# A nanobody against a ferredoxin-type protein from Myxococcia

The target was a protein from Myxococcia annotated as containing a 4Fe-4S ferredoxin-type domain.

Target sequence: MNKLARMFKLGLAYTVALFTAFASLPACDDLEAAYDCNQICNRYQECLDDDYDTSACASRCRDDAENDNFADQAEDCQACIDDRSCVDATFGCAAECAAIVP

Starting nanobody: QVQLQESGGGLVQAGGSLRLSCAASGRTFSIPYVGWFRQAPGKEREFVAAIDRSGSDIKYVDSVKGRFTISRDNSKNTVYLEMNSLKPEDTAVYYCGAAVILKYGGGGSTLVFYWGQGTQVTVSS

Computed backbone of the complex, before any changes:
């Protein structure tokens, strides 16, 4: 799944079009990384730890995603955990999610 | 701080059965997830089956569905893999892995995987 298809599914195509009109605005990748981070952090709370602070997790993840390699890893991690059960995501996505420190 | 020990491997003829055990010891009385993995000679380690703390969320790789059954006994901190209708293709070293959440001071968390030493399963034709 490529970045454009994911952004289209996230409903960000509308905001991406607006951002491309202003060269100084955040790129499409920045908006996708923020979404991916929120989804990953929510899955940590849902599957692994009821007391997990998802806001703190998402903030750390977004800061790290300013690095393009980390942002790509977060995208791969989110794509892997999407629509999977907690057991399947935990063991089936370990490699994709290994760099995403909650 | 978590130790995993596999047992129950051995040599069995095709069509036979084995039951593997994964006993956990150390500081994790509430390991949320345990999985079985296997590695055949010259191949990458592959996922076999996993089970959550309650035993209600279970996943198998397609090649073992209907033949293998994962279960756990939380009173013994042990997870089992019952392997029936074994095939030569099931020959591998079987590892159990535990996914454990560790919390940092300051509010962060991390997911840590602990692995056992492995137990050899050999299925002869």
């Amino acid at each position: 799944m490529n970045k454009l298809a994911r952004m289209f599914k996230l409903g960000l195509a509308y905001t991406v079009a607006l951002f491309t009109a202003f060269a100084s605005l955040p790129a499409c990748d920045d908006l996708e990384a923020a979404y991916d981070c929120n989804q990953i952090c929510n899955r940590y709370q849902e599957c692994l730890d009821d007391d997990y602070d998802t806001s703190a997790c998402a903030s750390r993840c977004r800061d790290d995603a300013e690095n393009d390699n980390f942002a790509d890893q977060a995208e791969d991690c989110q794509a892997c955990i999407d629509d999977r059960s907690c057991v399947d995501a935990t063991f089936g996505c370990a490699a994709e999610c290994a760099a995403i420190v909650p | 701080q978590v130790q995993l020990q596999e047992s129950g491997g051995g040599l069995v003829q095709a069509g036979g059965s084995l039951r593997l055990s994964c006993a956990a010891s150390g500081r994790t009385f509430s390991i949320p997830y345990v999985g079985w993995f296997r590695q055949a000679p010259g191949k990458e380690r592959e996922f076999v089956a996993a089970i959550d703390r309650s035993g209600s969320d279970i996943k198998y790789v397609d090649s073992v569905k209907g033949r293998f059954t994962i279960s756990r006994d939380n009173s013994k901190n042990t997870v089992y893999l019952e392997m029936n209708s074994l095939k030569p293709e099931d020959t591998a070293v079987y590892y159990c892995g535990a996914a454990v959440i560790l919390k940092y001071g300051g509010g962060g968390s991390t997911l840590v995987f602990y692995w056992g030493q492995g137990t050899q399963v050999t299925v002869s034709s």

The site comprised helical target residues, including Y44, C47, L48, R60, C86 to D88, T90, F91 and A94, and loop residues D49 to D53, S85 and P102. Numbering ran sequentially along each chain, without an antibody scheme. All structures and binding outcomes were computed, not measured. Each candidate was built on the running best and compared with it.

## CDR1 and CDR2 near the target's C47 and V87

The first candidate carried P32R in CDR1. The starting nanobody had no reliable placement on the target, so P32 had no assignable contacts. Relative to the start, P32R was predicted to bind better, and it became the running best. R32 formed a hydrogen bond to the backbone of target C47. Proline has no hydrogen to donate, so adding a donor plausibly helped to locate the loop.

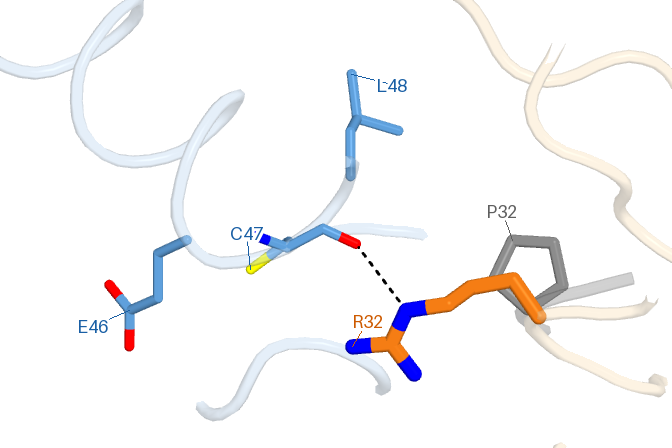
P32R near target E46, C47 and L48, with the old side chain in gray, the new one in orange and target residues in blue. Here and below, any dashes link polar atoms that lie close in one sampled model; the text counts only contacts that most of the models share.

R32F replaced the arginine bonded to target C47 with an aromatic ring. In the model, this seemed to hurt binding severely, and R32 stayed. The nanobody no longer had a dependable placement, consistent with a need for a polar side chain here.

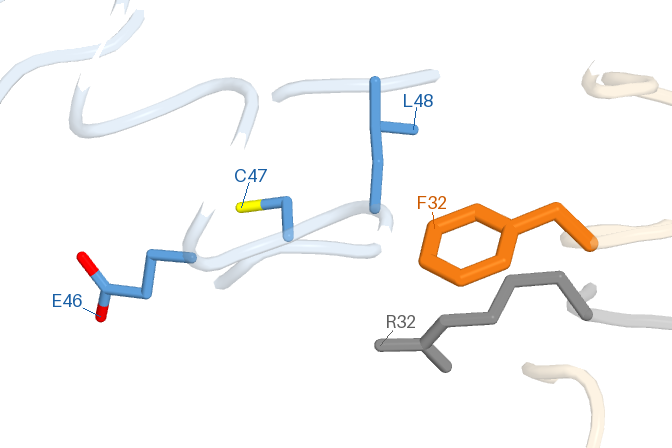
R32F near target E46, C47 and L48.

D52Y altered a CDR2 aspartate that only grazed target V87. This variant was predicted to perform far worse than the running best and was dropped. It could not be placed with confidence. Tyrosine may have been too bulky, but no contacts were available to test that explanation.

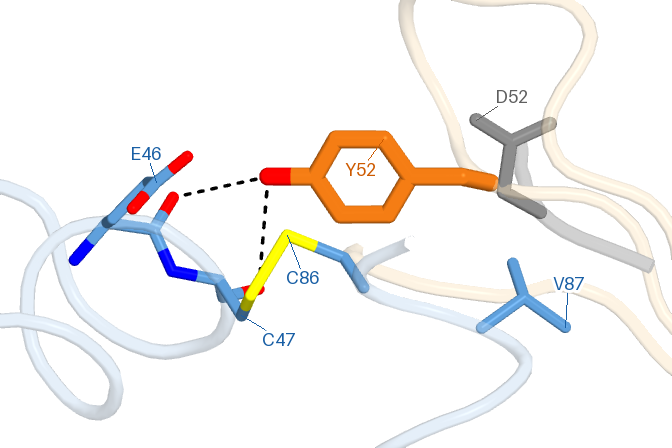
D52Y near target E46, C47, C86 and V87.

## The loops around the target's F91 helix

The next candidate combined R32P with F113Y in CDR3. R32 had bonded to the target's C47 backbone, and F113 had rested against target F91. The pair appeared detrimental to predicted binding and was not kept. P32 lay against L48, while Y113 touched T90 and A94 and bonded to the T90 backbone. Binder K59 also lost its packing against D88. Removing the arginine was a plausible cause, although the two effects could not be separated.

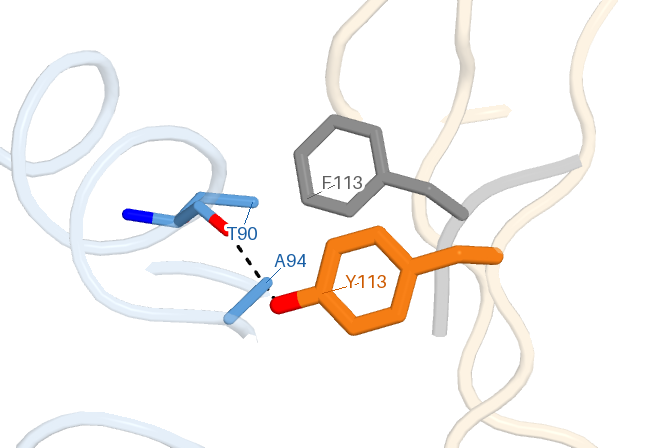
F113Y near target T90 and A94, with the old binder laid onto the new pose.

S30G removed a CDR1 side chain that had no steady contact with the target. Here the substitution raised predicted binding and was carried forward. G30 made no steady contact either, but elsewhere binder A99 met F91, S109 bonded to Y44 and F113 met T90, while framework F47 lost its packing against F91. Glycine permits unusual backbone angles and may have let the loop settle differently.

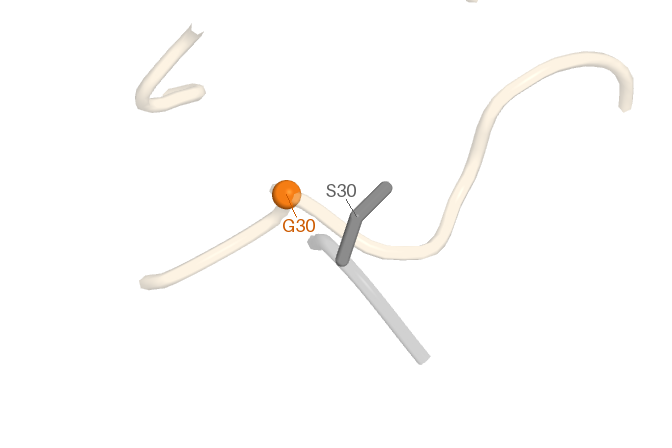
S30G, with no target residue close enough to be drawn.

Y33H changed a CDR1 tyrosine that bonded to the target's C47 backbone and lay against L48, C86, V87, T90 and F91. The computed affinity rose, and H33 joined the running best. Histidine retained the hydrogen bond and the contacts with V87, T90 and F91. Binder I101 reached D49 and L111 reached Y44, while the contacts gained earlier by A99 and S109 disappeared. A smaller ring that could still donate a hydrogen bond apparently fitted this space better.

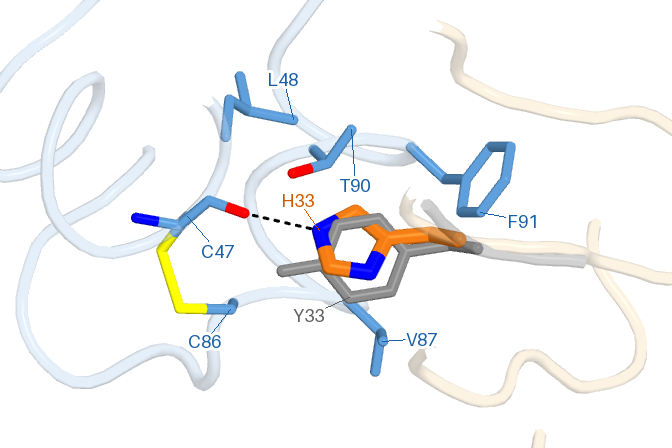
Y33H among target C47, L48, C86, V87, T90 and F91.

D57A shortened a CDR2 aspartate that bonded to target S85 and the backbones of C86 and V87, and also leaned on V87. Relative to the running best, D57A was predicted to bind worse, so D57 remained. Alanine only brushed V87. Backbone NH groups at the start of a helix make good partners for a carboxylate, and a methyl group presumably left them unsatisfied.

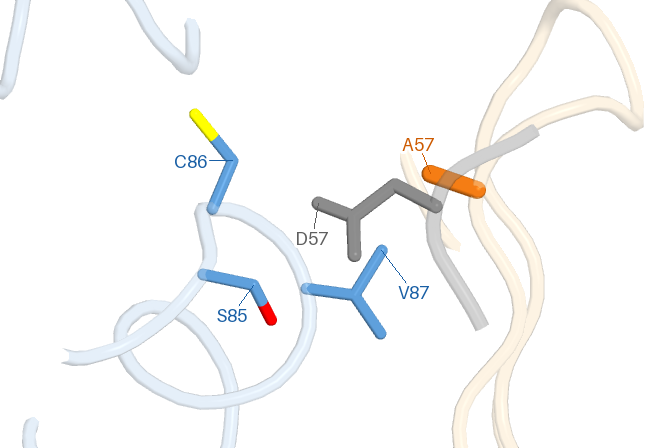
D57A near target S85, C86 and V87.

## CDR3 and the adjoining part of CDR1

L102I and G108Q were introduced together in CDR3, where neither original residue touched the target steadily. The pair seemed to help binding in the model, and both were retained. I102 still had no steady contact, and Q108 only skimmed target D49, D53 and R60. Nearby, binder G107 gained a backbone-to-backbone hydrogen bond with D53 and S109 regained its bond to Y44, although L111 left Y44. A better-positioned loop was the likely explanation, but neither substitution could be credited alone.

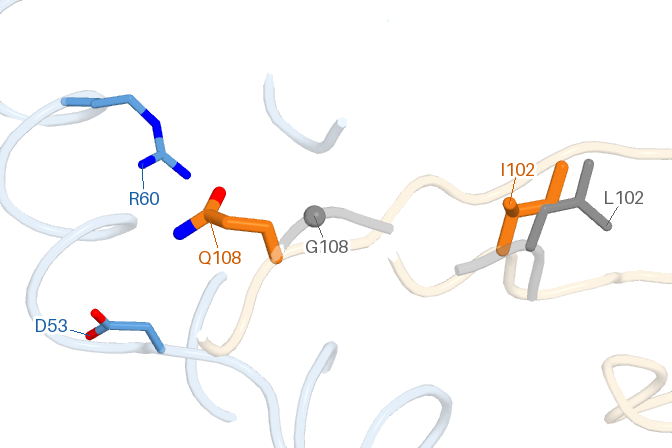
G108Q and L102I, shown with target D53 and R60.

H33F replaced the histidine that bonded to the target's C47 backbone and touched V87, T90 and F91. The variant performed worse than the running best in the prediction and was discarded. Phenylalanine added contacts with L48 and C86 but could not form the hydrogen bond. Tyrosine had also touched those residues and fared worse than histidine, suggesting that a compact polar ring mattered more than extra contact area.

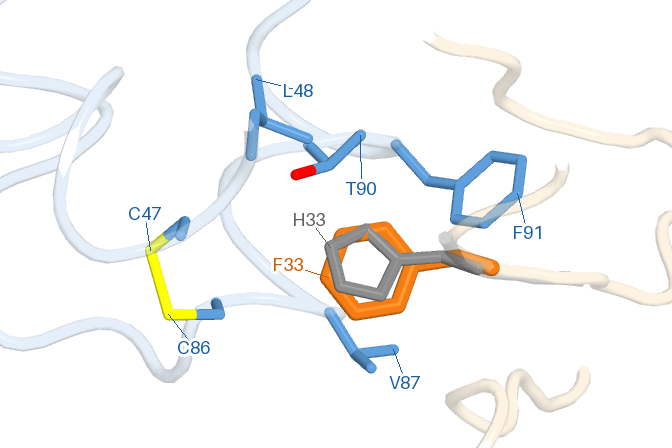
H33F among target C47, L48, C86, V87, T90 and F91.

Another candidate paired V34I in CDR1 with F113Y. V34 had made glancing contact with target F91, and F113 had covered T90, F91 and A94. The combination appeared strongly detrimental to predicted binding and was set aside. I34 had no steady contact, while Y113 bonded to the T90 backbone and still touched F91 and A94.

Elsewhere, binder R32 gained a salt bridge with D50, I101 met Y52 and L111 met P102. However, the bond that R32 had by then formed to the L48 backbone was lost, as were the bond from D57 to C86 and the salt bridge from K103 to D51. These changes suggested a shifted interface, for which either substitution could have been responsible.

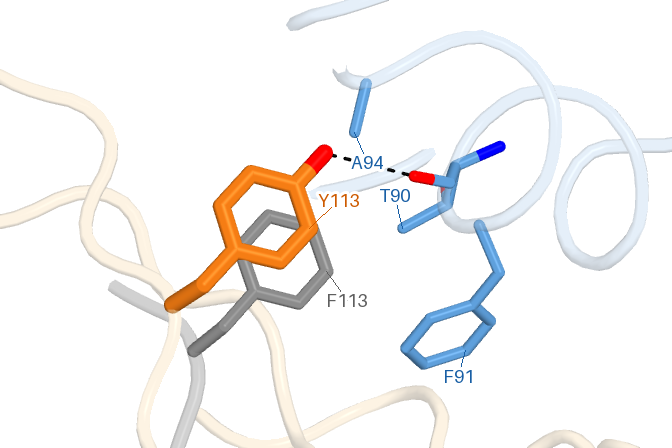
F113Y near target T90, F91 and A94.

V34G was then combined with S109L in CDR3. V34 had lightly touched target F91, and S109 had bonded to Y44 and D49. Here the pair sharply lowered predicted binding and was not adopted. No trustworthy arrangement of the complex emerged. Leucine could not supply serine's hydrogen bonds, and glycine may have weakened the support beneath CDR1, but their contributions remained unresolved.

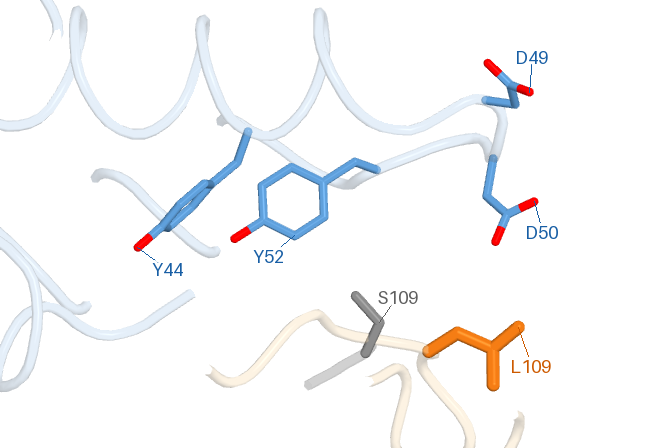
S109L near target Y44, D49, D50 and Y52.

## The target's S85 edge and the surface around L48

D57E lengthened the binder side chain that bonded to target S85 and the C86 and V87 backbones. The computed affinity was neither clearly raised nor lowered, and the running best kept D57. Glutamate preserved those bonds and the contact with V87, while also lying against S85 and C86. Together with the alanine result, this suggested that the carboxylate mattered more than its exact reach.

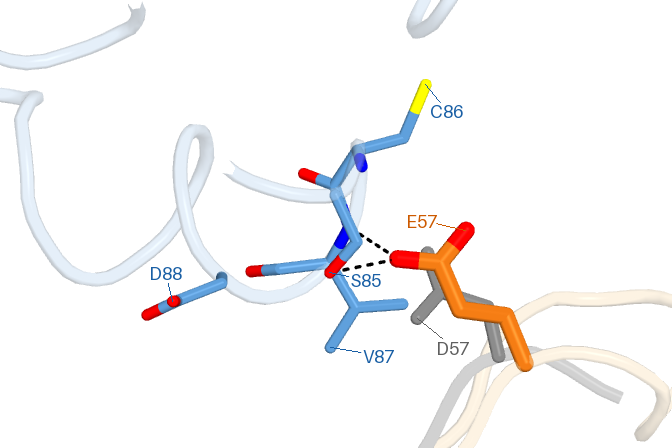
D57E near target S85, C86, V87 and D88.

R32F was tried again, now in a nanobody whose R32 lay against target L48 and bonded to its backbone. Relative to the running best, it was predicted to bind far worse, and arginine stayed. F32 made no steady contact. CDR3 also lost the links from K103 to target D51, G107 to D53 and S109 to Y44, implying that R32 helped to hold the wider interface in register.

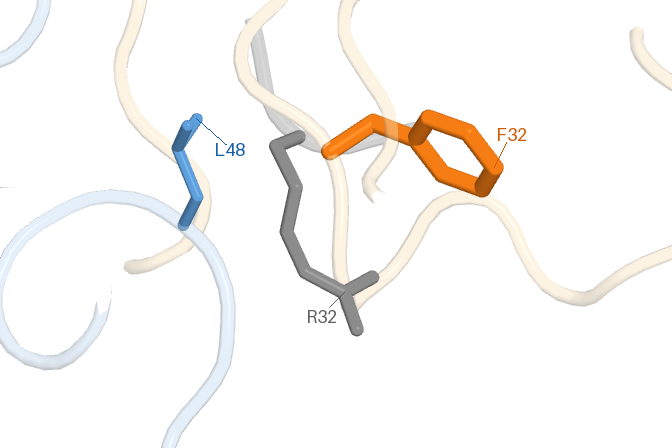
R32F beside target L48.

H33Y was next paired with A99L in CDR3. H33 had bonded to the target's C47 backbone and touched V87, T90 and F91, while A99 had grazed T90 and F91. The pair seemed to hurt modelled binding greatly and was rejected.

Y33 kept histidine's contacts and added L48, L99 only brushed L48 and T90, and R32 gained a bond to the C47 backbone. Meanwhile, G107 lost its bond to D53, S109 its bond to Y44, and F113 its packing against T90. Enlarging both side chains may have crowded the interface. Tyrosine had already compared unfavorably with histidine, so leucine's share was unknown.

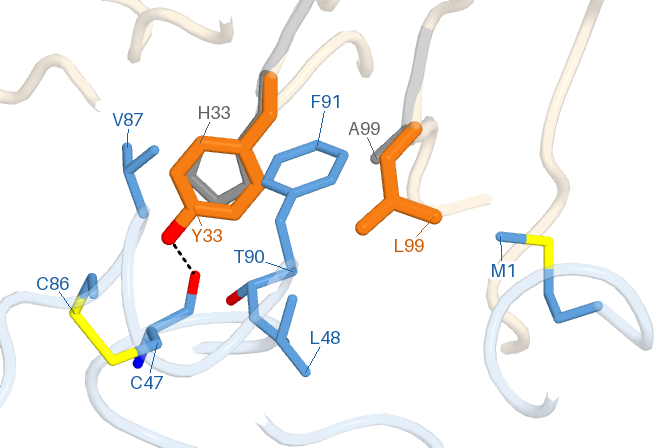
H33Y and A99L near target M1, C47, L48, C86, V87, T90 and F91, with the old binder laid onto the new pose.

## Side chains facing the target's Y44, F91 and D88

I101M changed a CDR3 isoleucine seated against target Y44 and L48. This variant was predicted to perform far worse than the running best, and I101 remained. Methionine kept both contacts and reached D49, but binder S109 lost its bond to Y44. The stiffer, branched isoleucine may have supported the loop better, although these modest contact changes did not explain so large a drop.

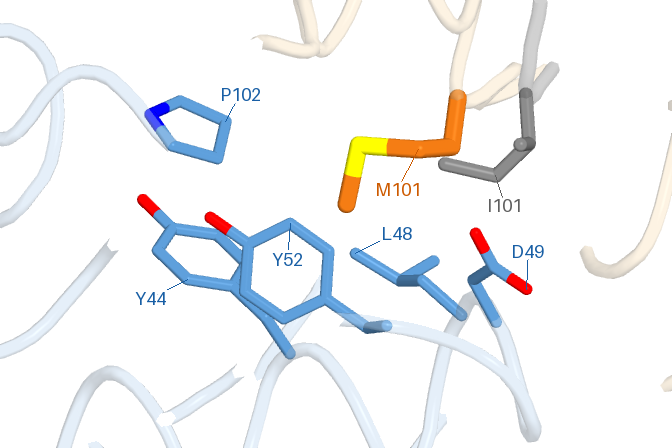
I101M among target Y44, L48, D49, Y52 and P102.

G35E added a side chain at a CDR1 position that had only just reached target F91. It appeared detrimental to computed binding and was not carried forward. E35 lay against F91, while framework F37 lost that contact and the bonds from G107 to D53 and S109 to Y44 disappeared. Both bulk and charge were probably unwelcome beside this nonpolar ring.

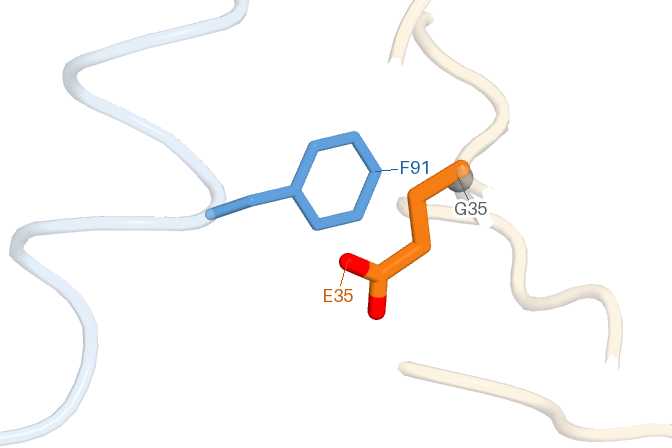
G35E beside target F91.

K59R in CDR2 was combined with L111F in CDR3. K59 had lain against target D88 and formed a salt bridge with it, and L111 had touched L48. Here the pair lowered predicted binding greatly and was dropped. R59 retained the D88 interactions, bonded to S85 and touched V87, while F111 spread across Y44, L48 and T90. The contacts did not explain the decline, and neither substitution was tested alone.

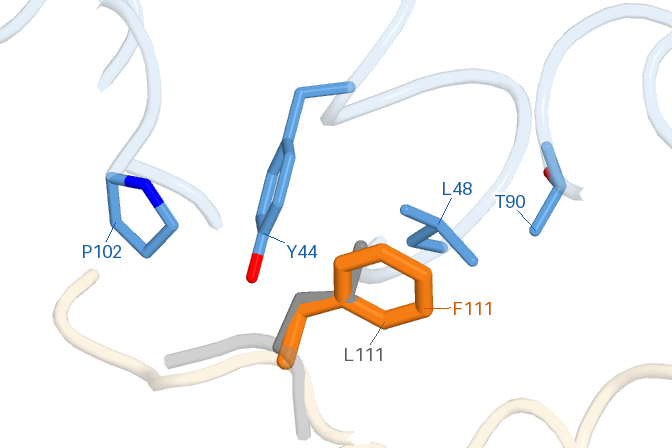
L111F near target Y44, L48, T90 and P102.

D57F was paired with G107D in CDR3. D57 had bonded to target S85 and the C86 and V87 backbones, and G107 to the D53 backbone. The expected affinity fell far below that of the running best, so neither was kept. F57 touched S85 and V87 without hydrogen bonds, D107 had no steady contact, and S109 lost its bond to Y44. Removing the carboxylate at position 57 and placing one near the target's acidic loop could each have contributed.

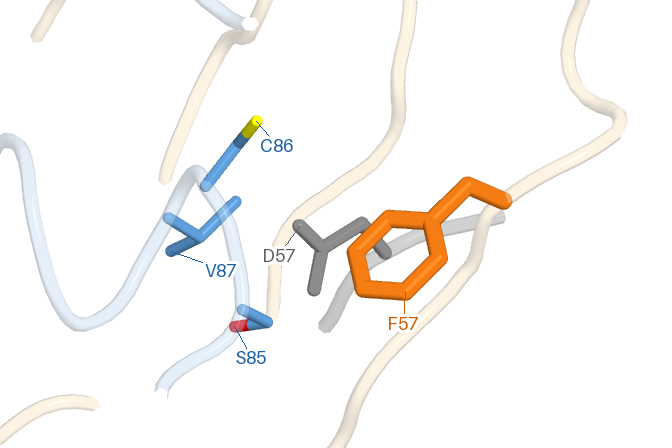
D57F near target S85, C86 and V87.

## The assembled interface

The best design overall carried S30G, P32R, Y33H, L102I and G108Q. It was predicted to bind far better than the starting nanobody, and its interface was modelled with confidence.

Final nanobody: QVQLQESGGGLVQAGGSLRLSCAASGRTFGIRHVGWFRQAPGKEREFVAAIDRSGSDIKYVDSVKGRFTISRDNSKNTVYLEMNSLKPEDTAVYYCGAAVIIKYGGGQSTLVFYWGQGTQVTVSS

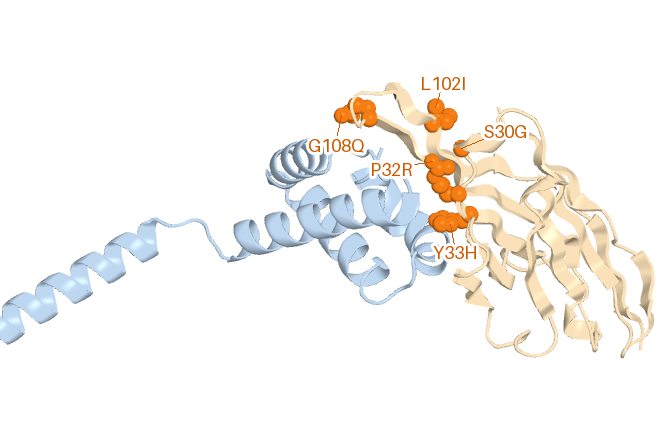
The final complex, with the target in pale blue, the binder in pale orange and side chains that differ from the start as orange spheres.

The predictions favored a nonpolar center bordered by polar anchors. Binder F37, F47, A50 and F113 surrounded target F91, while I101 and L111 covered L48. In CDR1, arginine suited position 32 and histidine suited position 33, bonding to the L48 and C47 backbones respectively. Position 57 called for a carboxylate, either aspartate or glutamate, facing target S85 to V87.

Around the rim, binder K59 paired with D88 and K103 with D49, D50 and D51. S109 bonded to Y44 and D49, G107 to the D53 backbone and T110 to the P102 backbone, although none of these rim positions was varied alone.

The predictions also favored glycine at binder positions 30 and 35, branched isoleucine at 101, and the I102 and Q108 pair. They argued against phenylalanine at 32 or 33, tyrosine at 52, methionine at 101, glutamate at 35 and loss of the carboxylate at 57. Larger side chains often touched more of this target, yet preserving its backbone hydrogen bonds was a better guide to predicted binding.